Reading a series of nanobody variants against Modifier of suppressor tRNAs

The starting design is a 123-residue nanobody (VHH) modelled against Modifier of suppressor tRNAs, whose sequence here may cover just one domain. All structures and outcomes below are computed, and none has been measured in the lab.

Target: MKHDAILKNSSPYPFNENKALGYVFCDTKNRFNDGEQIVTSFIIEYIRDYNDVTTHIVTKSGTVYKLVYGDMQDNSDV

Starting nanobody: ELQLVESGGGLVQAGGSLTVSCAASGFTFSDHVMGWSRQAPGKERELVAMIESDGSTEYADTVEGRFTISRDNAKNTLYLQMNSLKPEDTAMYYCVAFNVPPDGSISMRPLYWGQGTQVTVSG

Computed backbone of the complex, before any changes:
């Protein structure tokens, strides 16, 4: 699935679980530098793989984040 | 000139209350997500409260239920009411403004900082 940015080590935002807190990378919308900690806008869709693992989120603004965990850098094209 | 100027800090006994305020100028205050960050000696800075342009508020677990952030957009002023103060709340308190792109996401690195106001809780 094509994504607009990578969100590394994301978790539900403690003060509003409809948003995610995480570290943004490869932001094709040029909003943030790599490694910035951000809070997303409201999440309207969770996309899962065949193992029922959430791989992407879609926000109210239409931004698609690919979710990544650990120290690994995503090699996908932006 | 863009400025964030904090005031209202001081010495207070544990269990007491204090309000700090921040006067903002040089930018469109009502368009920004504002917050209070604090730093105790020898510790990392901690964001304690945020208030969005629509008035929605968020608090760190360490201050939830004791602190109240508010804003007066007509006066370009941010407030933090601190109740039930503890010695652990002793810190320099900074008014902060956040970058909010049009899509509504928020960078947790503040765009602007004030000079700070000292709050010291004894006892």
């Amino acid at each position: 699935m094509k994504h607009d940015a990578i969100l590394k080590n994301s978790s539900p935002y403690p003060f509003n679980e409809n948003k995610a807190l995480g570290y943004v990378f490869c932001d094709t919308k040029n909003r943030f530098n790599d490694g910035e900690q951000i809070v997303t806008s409201f999440i309207i869709e969770y996309i899962r793989d065949y193992n029922d693992v959430t791989t992407h989120i879609v926000t109210k603004s239409g931004t698609v984040y690919k979710l990544v965990y650990g120290d690994m850098q995503d090699n996908s094209d932006v | 000139e863009l400025q964030l100027v904090e005031s209202g800090g001081g010495l207070v006994q544990a269990g007491g209350s204090l309000t700090v305020s921040c006067a903002a100028s040089g930018f469109t205050f009502s368009d920004h997500v504002m917050g209070w960050s604090r730093q105790a000696p020898g510790k990392e800075r901690e964001l304690v409260a945020m208030i969005e342009s629509d008035g929605s508020t968020e608090y760190a677990d360490t201050v939830e239920g004791r602190f109240t952030i508010s804003r007066d957009n007509a006066k370009n002023t941010l407030y933090l009411q601190m109740n039930s103060l503890k010695p652990e709340d002793t810190a320099m308190y900074y008014c902060v403004a956040f970058n909010v792109p049009p899509d509504g996401s928020i960078s947790m690195r503040p765009l602007y900082w004030g000079q700070g106001t000292q709050v010291t809780v004894s006892g």

Numbering is sequential along each chain, with no antibody scheme. The binder leans mostly on CDR3, where Ile106 and Met108 pair backbone to backbone with Val39 and Gln37 of a target strand. Binder Asp103 and Arg109 form salt bridges with target Arg31 and Glu36, respectively, while binder Pro101, Ser105 and Ser107 gather around Phe32 in a target loop. In CDR2, Glu52 pairs with target Lys19, and Glu58 rests against target Phe15. Each variant is made from, and compared with, the best design so far, called the baseline.

1. M108R replaces the CDR3 methionine that lies along target Gln37, Ile38 and Val39. The variant ranks lower and is set aside. It has no reliable modelled pose, but a plausible reason is that a charged group suits this strand surface less well than a flexible, nonpolar side chain.

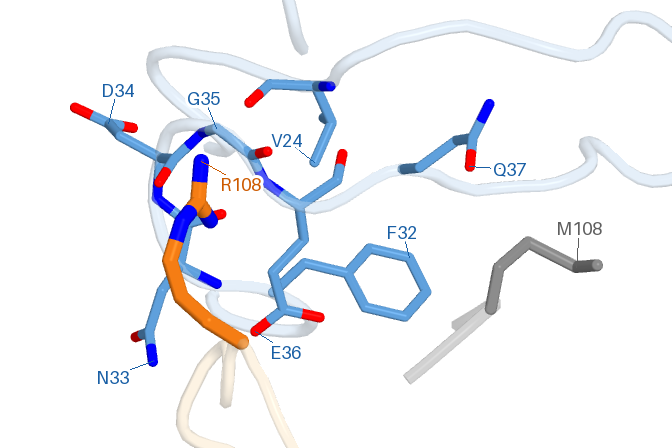
M108R laid onto the earlier design's pose near target Phe32, Glu36 and Gln37, with the old side chain gray, the new one orange and target residues blue. Each close-up shows one of several predicted models, with close polar atoms joined by dashes; the description keeps to bonds found in a majority of the models.

2. N99R changes a CDR3 asparagine with no consistent target contact. This variant is predicted to bind more tightly and becomes the baseline. Arg99 hydrogen bonds to the backbone of target Arg31, lies against Phe32 and forms a salt bridge with Glu36. Arginine probably supplies both the reach that asparagine lacks and a charge that complements the glutamate.

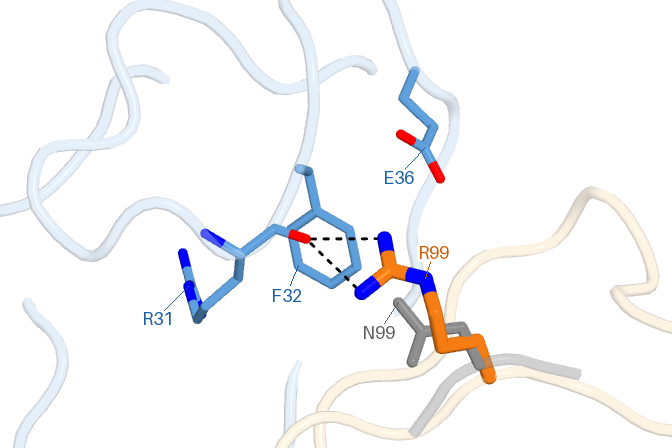
N99R with target Arg31, Phe32 and Glu36.

3. I106V trims a carbon from the CDR3 residue whose backbone bonds to target Val39. The ranking is about the same, so Ile106 stays. Valine keeps the hydrogen bond, as one might expect of a main-chain contact when both residues are beta-branched and comfortable in an extended conformation.

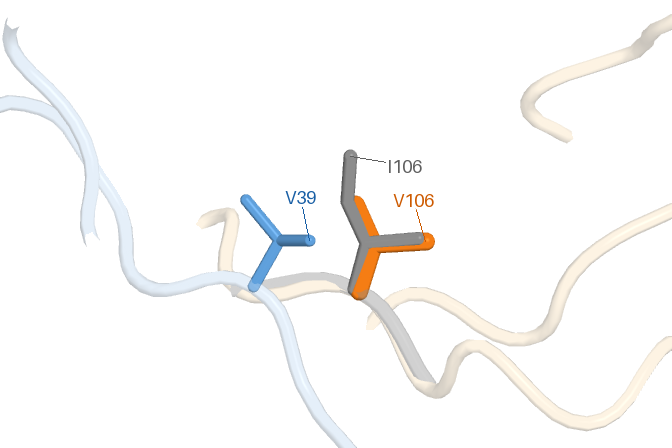
I106V with target Val39.

4. S105Y puts tyrosine in place of the CDR3 serine that hydrogen bonds to target Arg31 and nestles against Phe32 and Thr40. It ranks far lower and is dropped. The binder can no longer be placed with confidence. Most likely the ring is too large for a space that serine fills while also making a polar contact.

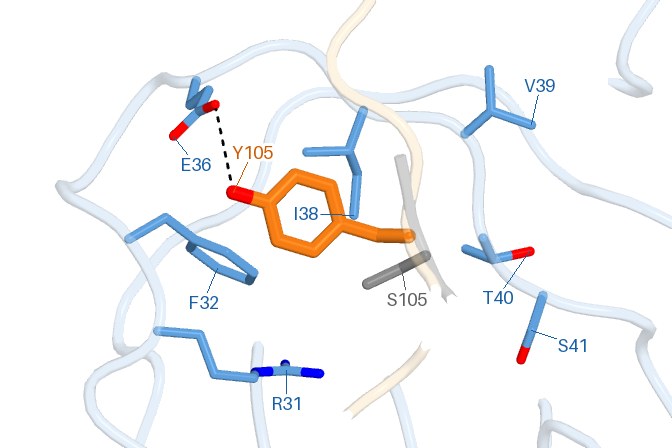
S105Y with target Arg31, Phe32, Thr40 and their neighbors.

5. P101I swaps the CDR3 proline resting on target Arg31 and Phe32. Predicted binding hardly changes, and the baseline holds. Isoleucine touches the same residues, although binder Arg99 loses its packing against Phe32. The loop apparently does not depend on proline's rigid ring here.

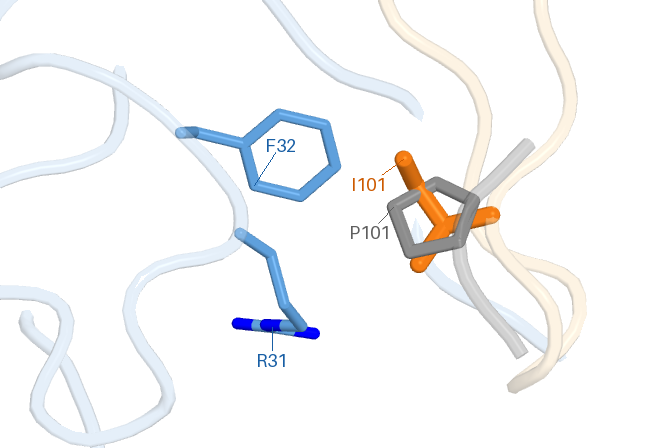
P101I with target Arg31 and Phe32.

6. I106E/S107D makes adjacent CDR3 residues acidic. Ile106 pairs with the backbone of target Val39, while Ser107 touches target Phe32 and hydrogen bonds to Glu36. The pair is predicted to bind far more weakly and is discarded. No dependable pose emerges. Repulsion between Asp107 and target Glu36 is a reasonable guess, but the effects of the two mutations cannot be separated.

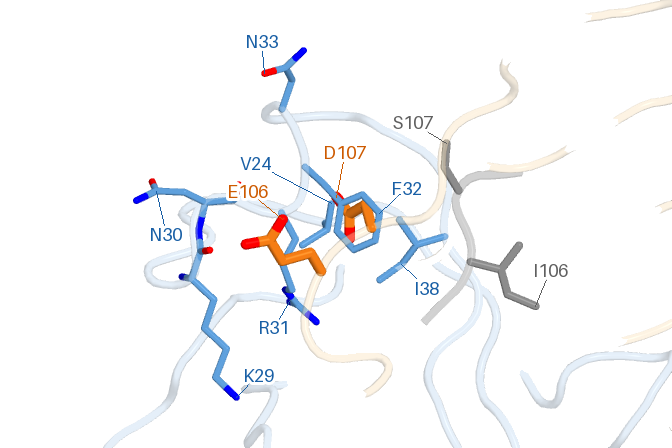
I106E/S107D laid onto the earlier design's pose, near target Arg31, Phe32 and Ile38.

7. E58D shortens the CDR2 glutamate that, in this baseline, touches target Phe15 and hydrogen bonds to Asn16. The variant ranks about level, and Glu58 is retained. Aspartate keeps the Phe15 contact without the hydrogen bond, suggesting that this bond contributes little.

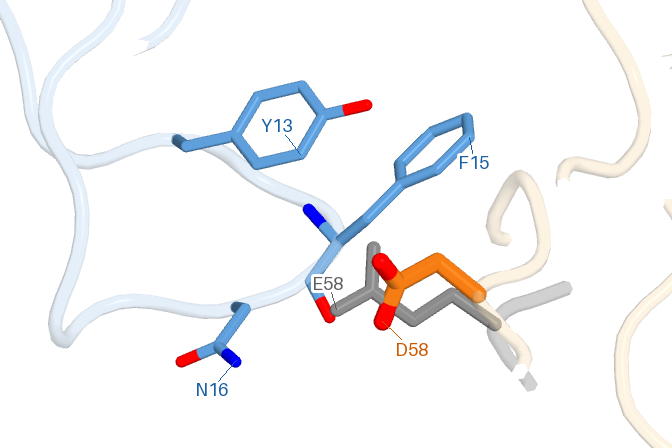
E58D with target Tyr13, Phe15 and Asn16.

8. M108D places a short acid where the binder's methionine covers target Gln37, Ile38 and Val39. It ranks far lower, so methionine stays. The pose is uncertain, but aspartate would give up nonpolar packing and bring negative charge near target Glu36. Since arginine also ranks lower, the position seems to favor an uncharged side chain.

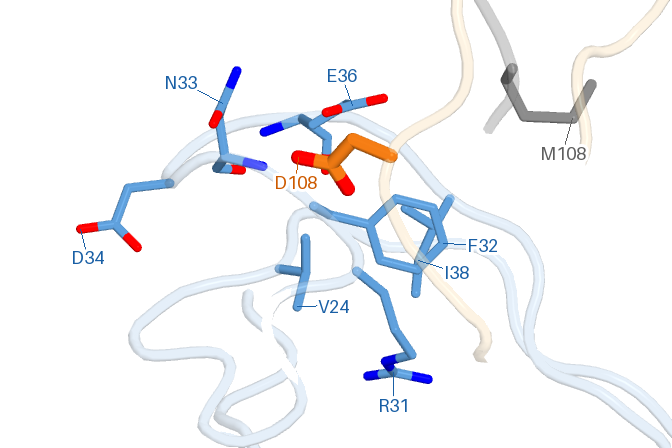
M108D laid onto the earlier design's pose, near target Phe32, Glu36 and Ile38.

9. T57A alters a CDR2 threonine that makes no lasting contact with the target. The variant ranks higher and is the new baseline, now carrying N99R/T57A. Alanine makes no lasting contact either, so the contacts do not explain the gain.

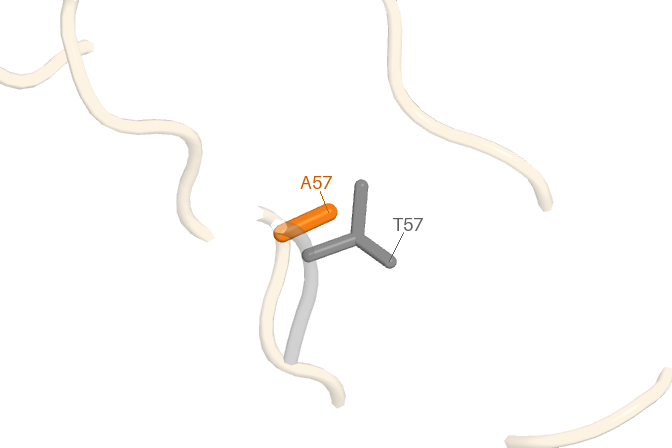
T57A, with no target residue close enough to be drawn.

10. H32Y/R109E changes binder His32 in CDR1, which has no regular target contact, and Arg109 in CDR3, which now only grazes target Gln37. Predicted binding is weaker, and neither mutation is kept. Tyr32 likewise stays off the target, and Glu109 still only grazes Gln37. Charge reversal in the vicinity of target Glu36 could be unfavorable, but the contacts do not single out either mutation.

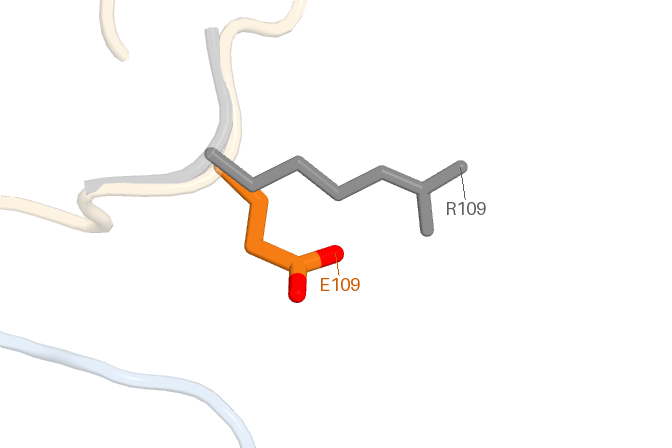
R109E, with no target residue close enough to be drawn.

11. D103I replaces the CDR3 aspartate that forms a salt bridge with target Arg31 and a backbone hydrogen bond to Ser41. The variant falls far lower in the ranking and is dropped. Its placement is unreliable. Isoleucine cannot pair with arginine's charge, and it puts a greasy side chain in polar surroundings, either of which could account for the loss.

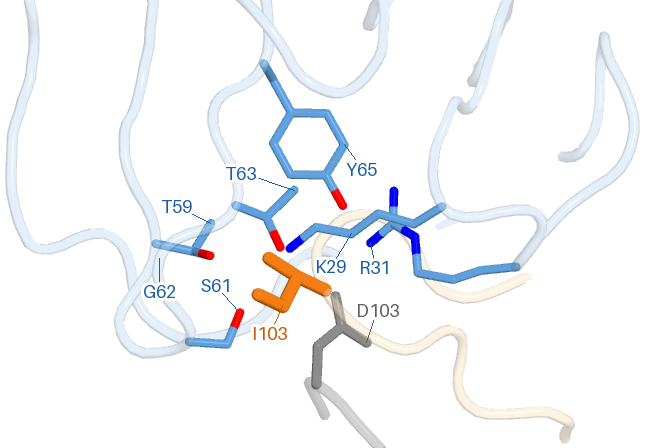
D103I laid onto the earlier design's pose, near target Arg31, Ser61, Thr63 and Tyr65.

12. E58H changes binder Glu58, which in this baseline touches target Phe15, hydrogen bonds to Asn16 and forms a salt bridge with Lys19. The ranking is essentially unchanged, as is the baseline. Histidine lies against Phe15 and bonds to its backbone. Elsewhere, binder Ile106 gains packing with target Val39, and framework Ala60 loses its contact with Phe15. The new interactions may roughly offset the lost ones.

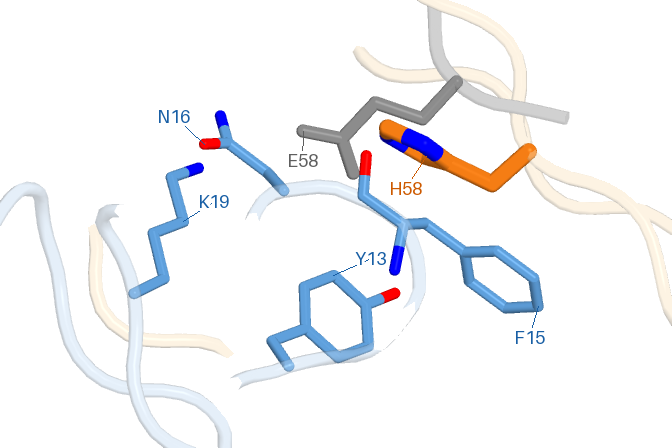
E58H with target Tyr13, Phe15, Asn16 and Lys19.

13. P101E introduces an acid where the binder's proline meets target Arg31 and Phe32. It ranks about the same and is not carried forward. Glutamate rests against both residues but forms no salt bridge with Arg31. Simply placing opposite charges near each other does not seem to be enough.

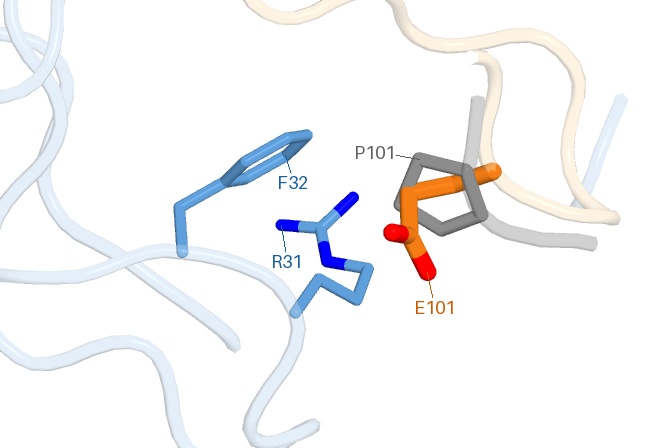
P101E with target Arg31 and Phe32.

14. R99T/P101D replaces binder Arg99, which engages target Arg31, Phe32 and Glu36, and Pro101, which touches Arg31 and Phe32. The variant is predicted to bind more weakly, and the baseline stands. Thr99 has no consistent contact, Asp101 touches only Arg31, and binder Ser105 loses its packing with target Thr40. Given the result for N99R alone, losing arginine is a likely cause, though Asp101 may contribute.

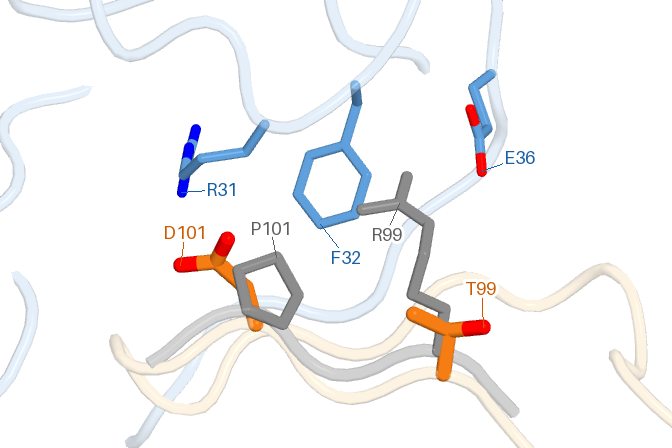
R99T/P101D with target Arg31, Phe32 and Glu36.

15. E58L/R99Y changes both contact patches: binder Glu58 meets target Phe15, Asn16 and Lys19, and binder Arg99 meets Arg31, Phe32 and Glu36. The combination ranks lower and is set aside. Leu58 sits against target Pro14 and Phe15, while Tyr99 keeps only the Phe32 contact. Binder Ile106 gains packing with Val39 and Arg109 pairs with Glu36, but framework Leu47 and Ala60 both lose Phe15. The new contacts apparently do not make up for the lost ones, although neither mutation is tested alone.

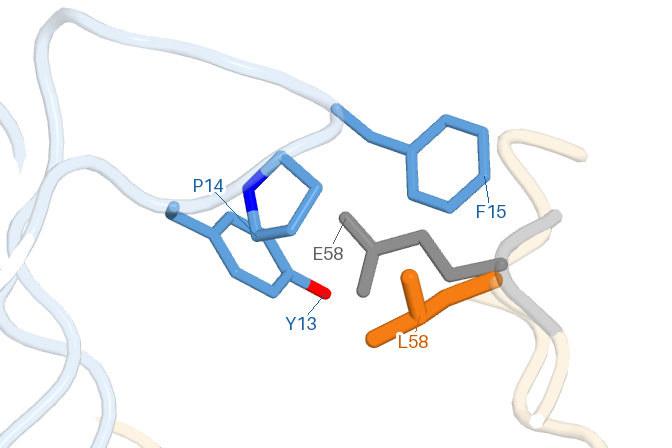
E58L with the old binder laid onto the new pose, beside target Tyr13, Pro14 and Phe15.

16. D103A cuts back to a methyl group the binder aspartate that pairs with target Arg31 and bonds through its backbone to Ser41. Predicted binding is far weaker, so Asp103 remains. There is no trustworthy pose to inspect. Because small alanine and bulky isoleucine both fare badly, the missing carboxylate is a better explanation than crowding.

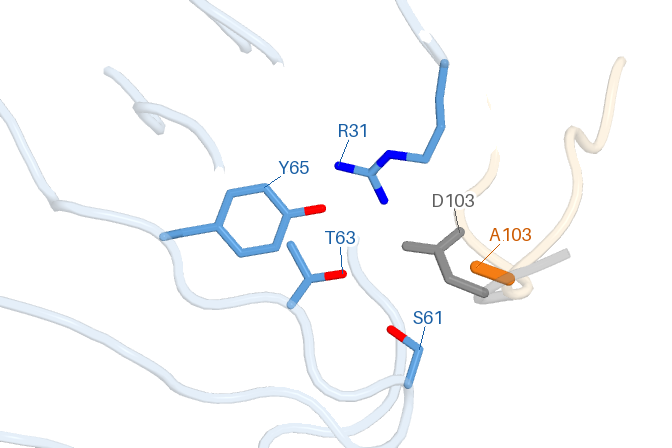
D103A with target Arg31, Ser61, Thr63 and Tyr65.

17. M108D, now on the baseline containing Ala57, removes the methionine lying across target Gln37, Ile38 and Val39. It ranks far lower and is discarded. As in variant 8, the pose is unresolved, which supports the idea that this stretch of strand favors nonpolar cover over a charge.

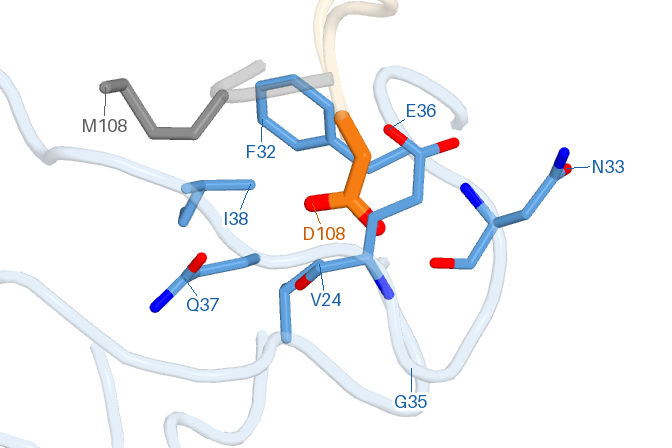
M108D laid onto the earlier design's pose, near target Glu36, Gln37 and Ile38.

18. P101G/I106V removes the binder proline that touches target Arg31 and Phe32 and shortens the isoleucine paired with Val39. This variant ranks higher, and both mutations join the baseline. Gly101 only brushes Phe32, and Val106 keeps its backbone bond. Binder Pro102 and Asp103 now pack against target Arg31, and Asp103 gains a backbone hydrogen bond to Ser61. Glycine's flexibility may let the loop settle more closely. That would fit I106V being neutral on an earlier baseline, but P101G is not tested alone, so the gain belongs to the pair.

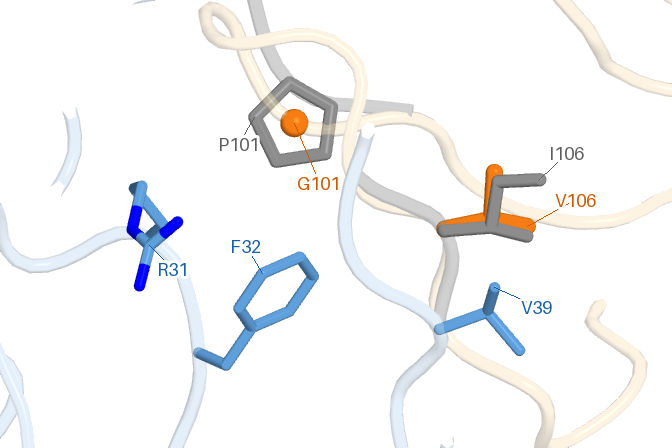
P101G/I106V with target Arg31, Phe32 and Val39.

19. E58S/S107G shrinks binder Glu58, which contacts target Phe15, Asn16 and Lys19, and Ser107, which touches Phe32 and hydrogen bonds to Glu36. The variant ranks far lower and is dropped. Ser58 retains only Phe15, and Gly107 makes just glancing contact with Phe32, Gln37 and Ile38. Binder Met108 picks up target Tyr13, while Ala60 loses Phe15. Since position 58 tolerates aspartate and histidine, suspicion falls on the loss of Ser107's hydroxyl and packing, but serine at 58 could also be costly.

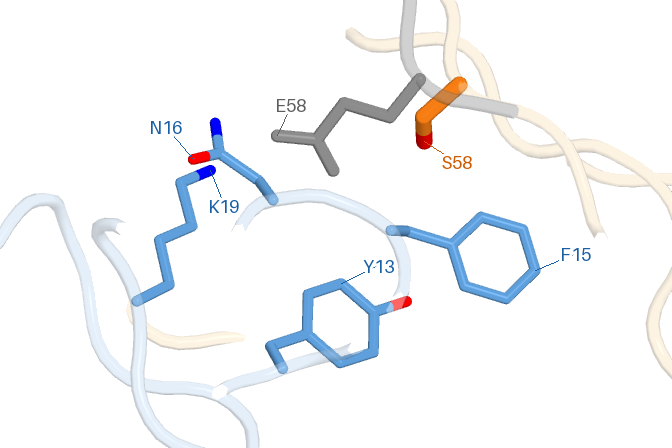
E58S with target Tyr13, Phe15, Asn16 and Lys19.

The best design overall is variant 18, which carries T57A/N99R/P101G/I106V. It ranks far higher than the start, and its interface is predicted with confidence.

Final nanobody: ELQLVESGGGLVQAGGSLTVSCAASGFTFSDHVMGWSRQAPGKERELVAMIESDGSAEYADTVEGRFTISRDNAKNTLYLQMNSLKPEDTAMYYCVAFRVGPDGSVSMRPLYWGQGTQVTVSG

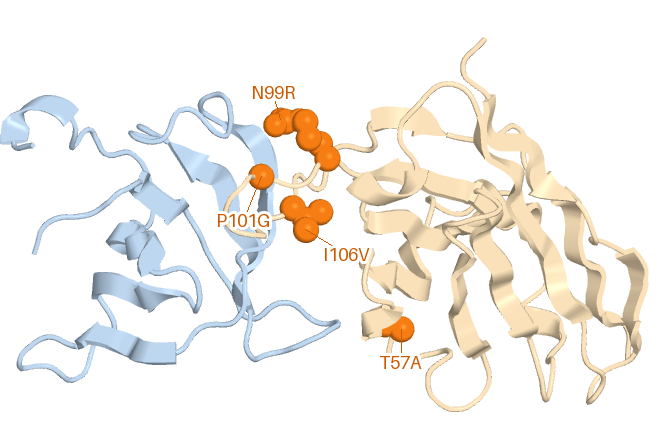
The whole final complex, with the target pale blue, the binder pale orange and the side chains that differ from the start as orange spheres.

The predictions favor a binder whose CDR3 pairs with the target strand at Gln37 and Val39 while surrounding target Arg31, Phe32 and Glu36. On the binder, that means a long, positive arginine at 99 to reach Glu36, an aspartate at 103 to pair with Arg31, small hydrogen-bonding serines at 105 and 107, and a nonpolar methionine at 108. Position 106 works mainly through its backbone and takes isoleucine or valine. Position 101 is permissive, with glycine ranking best in combination with Val106.

At the other patch, binder Leu47, Glu58 and Ala60 cover target Phe15, and Glu52 and Glu58 pair with target Lys19. Aspartate or histidine does about as well at 58, and alanine is favored over threonine at 57 for reasons the contacts do not reveal.

The predictions argue against a charge at 108, a bulky ring at 105 and loss of the acid at 103. With less certainty, because the mutations come in pairs, they also disfavor replacing Arg99 or Ser107, making 106 and 107 acidic together, and combining H32Y with R109E.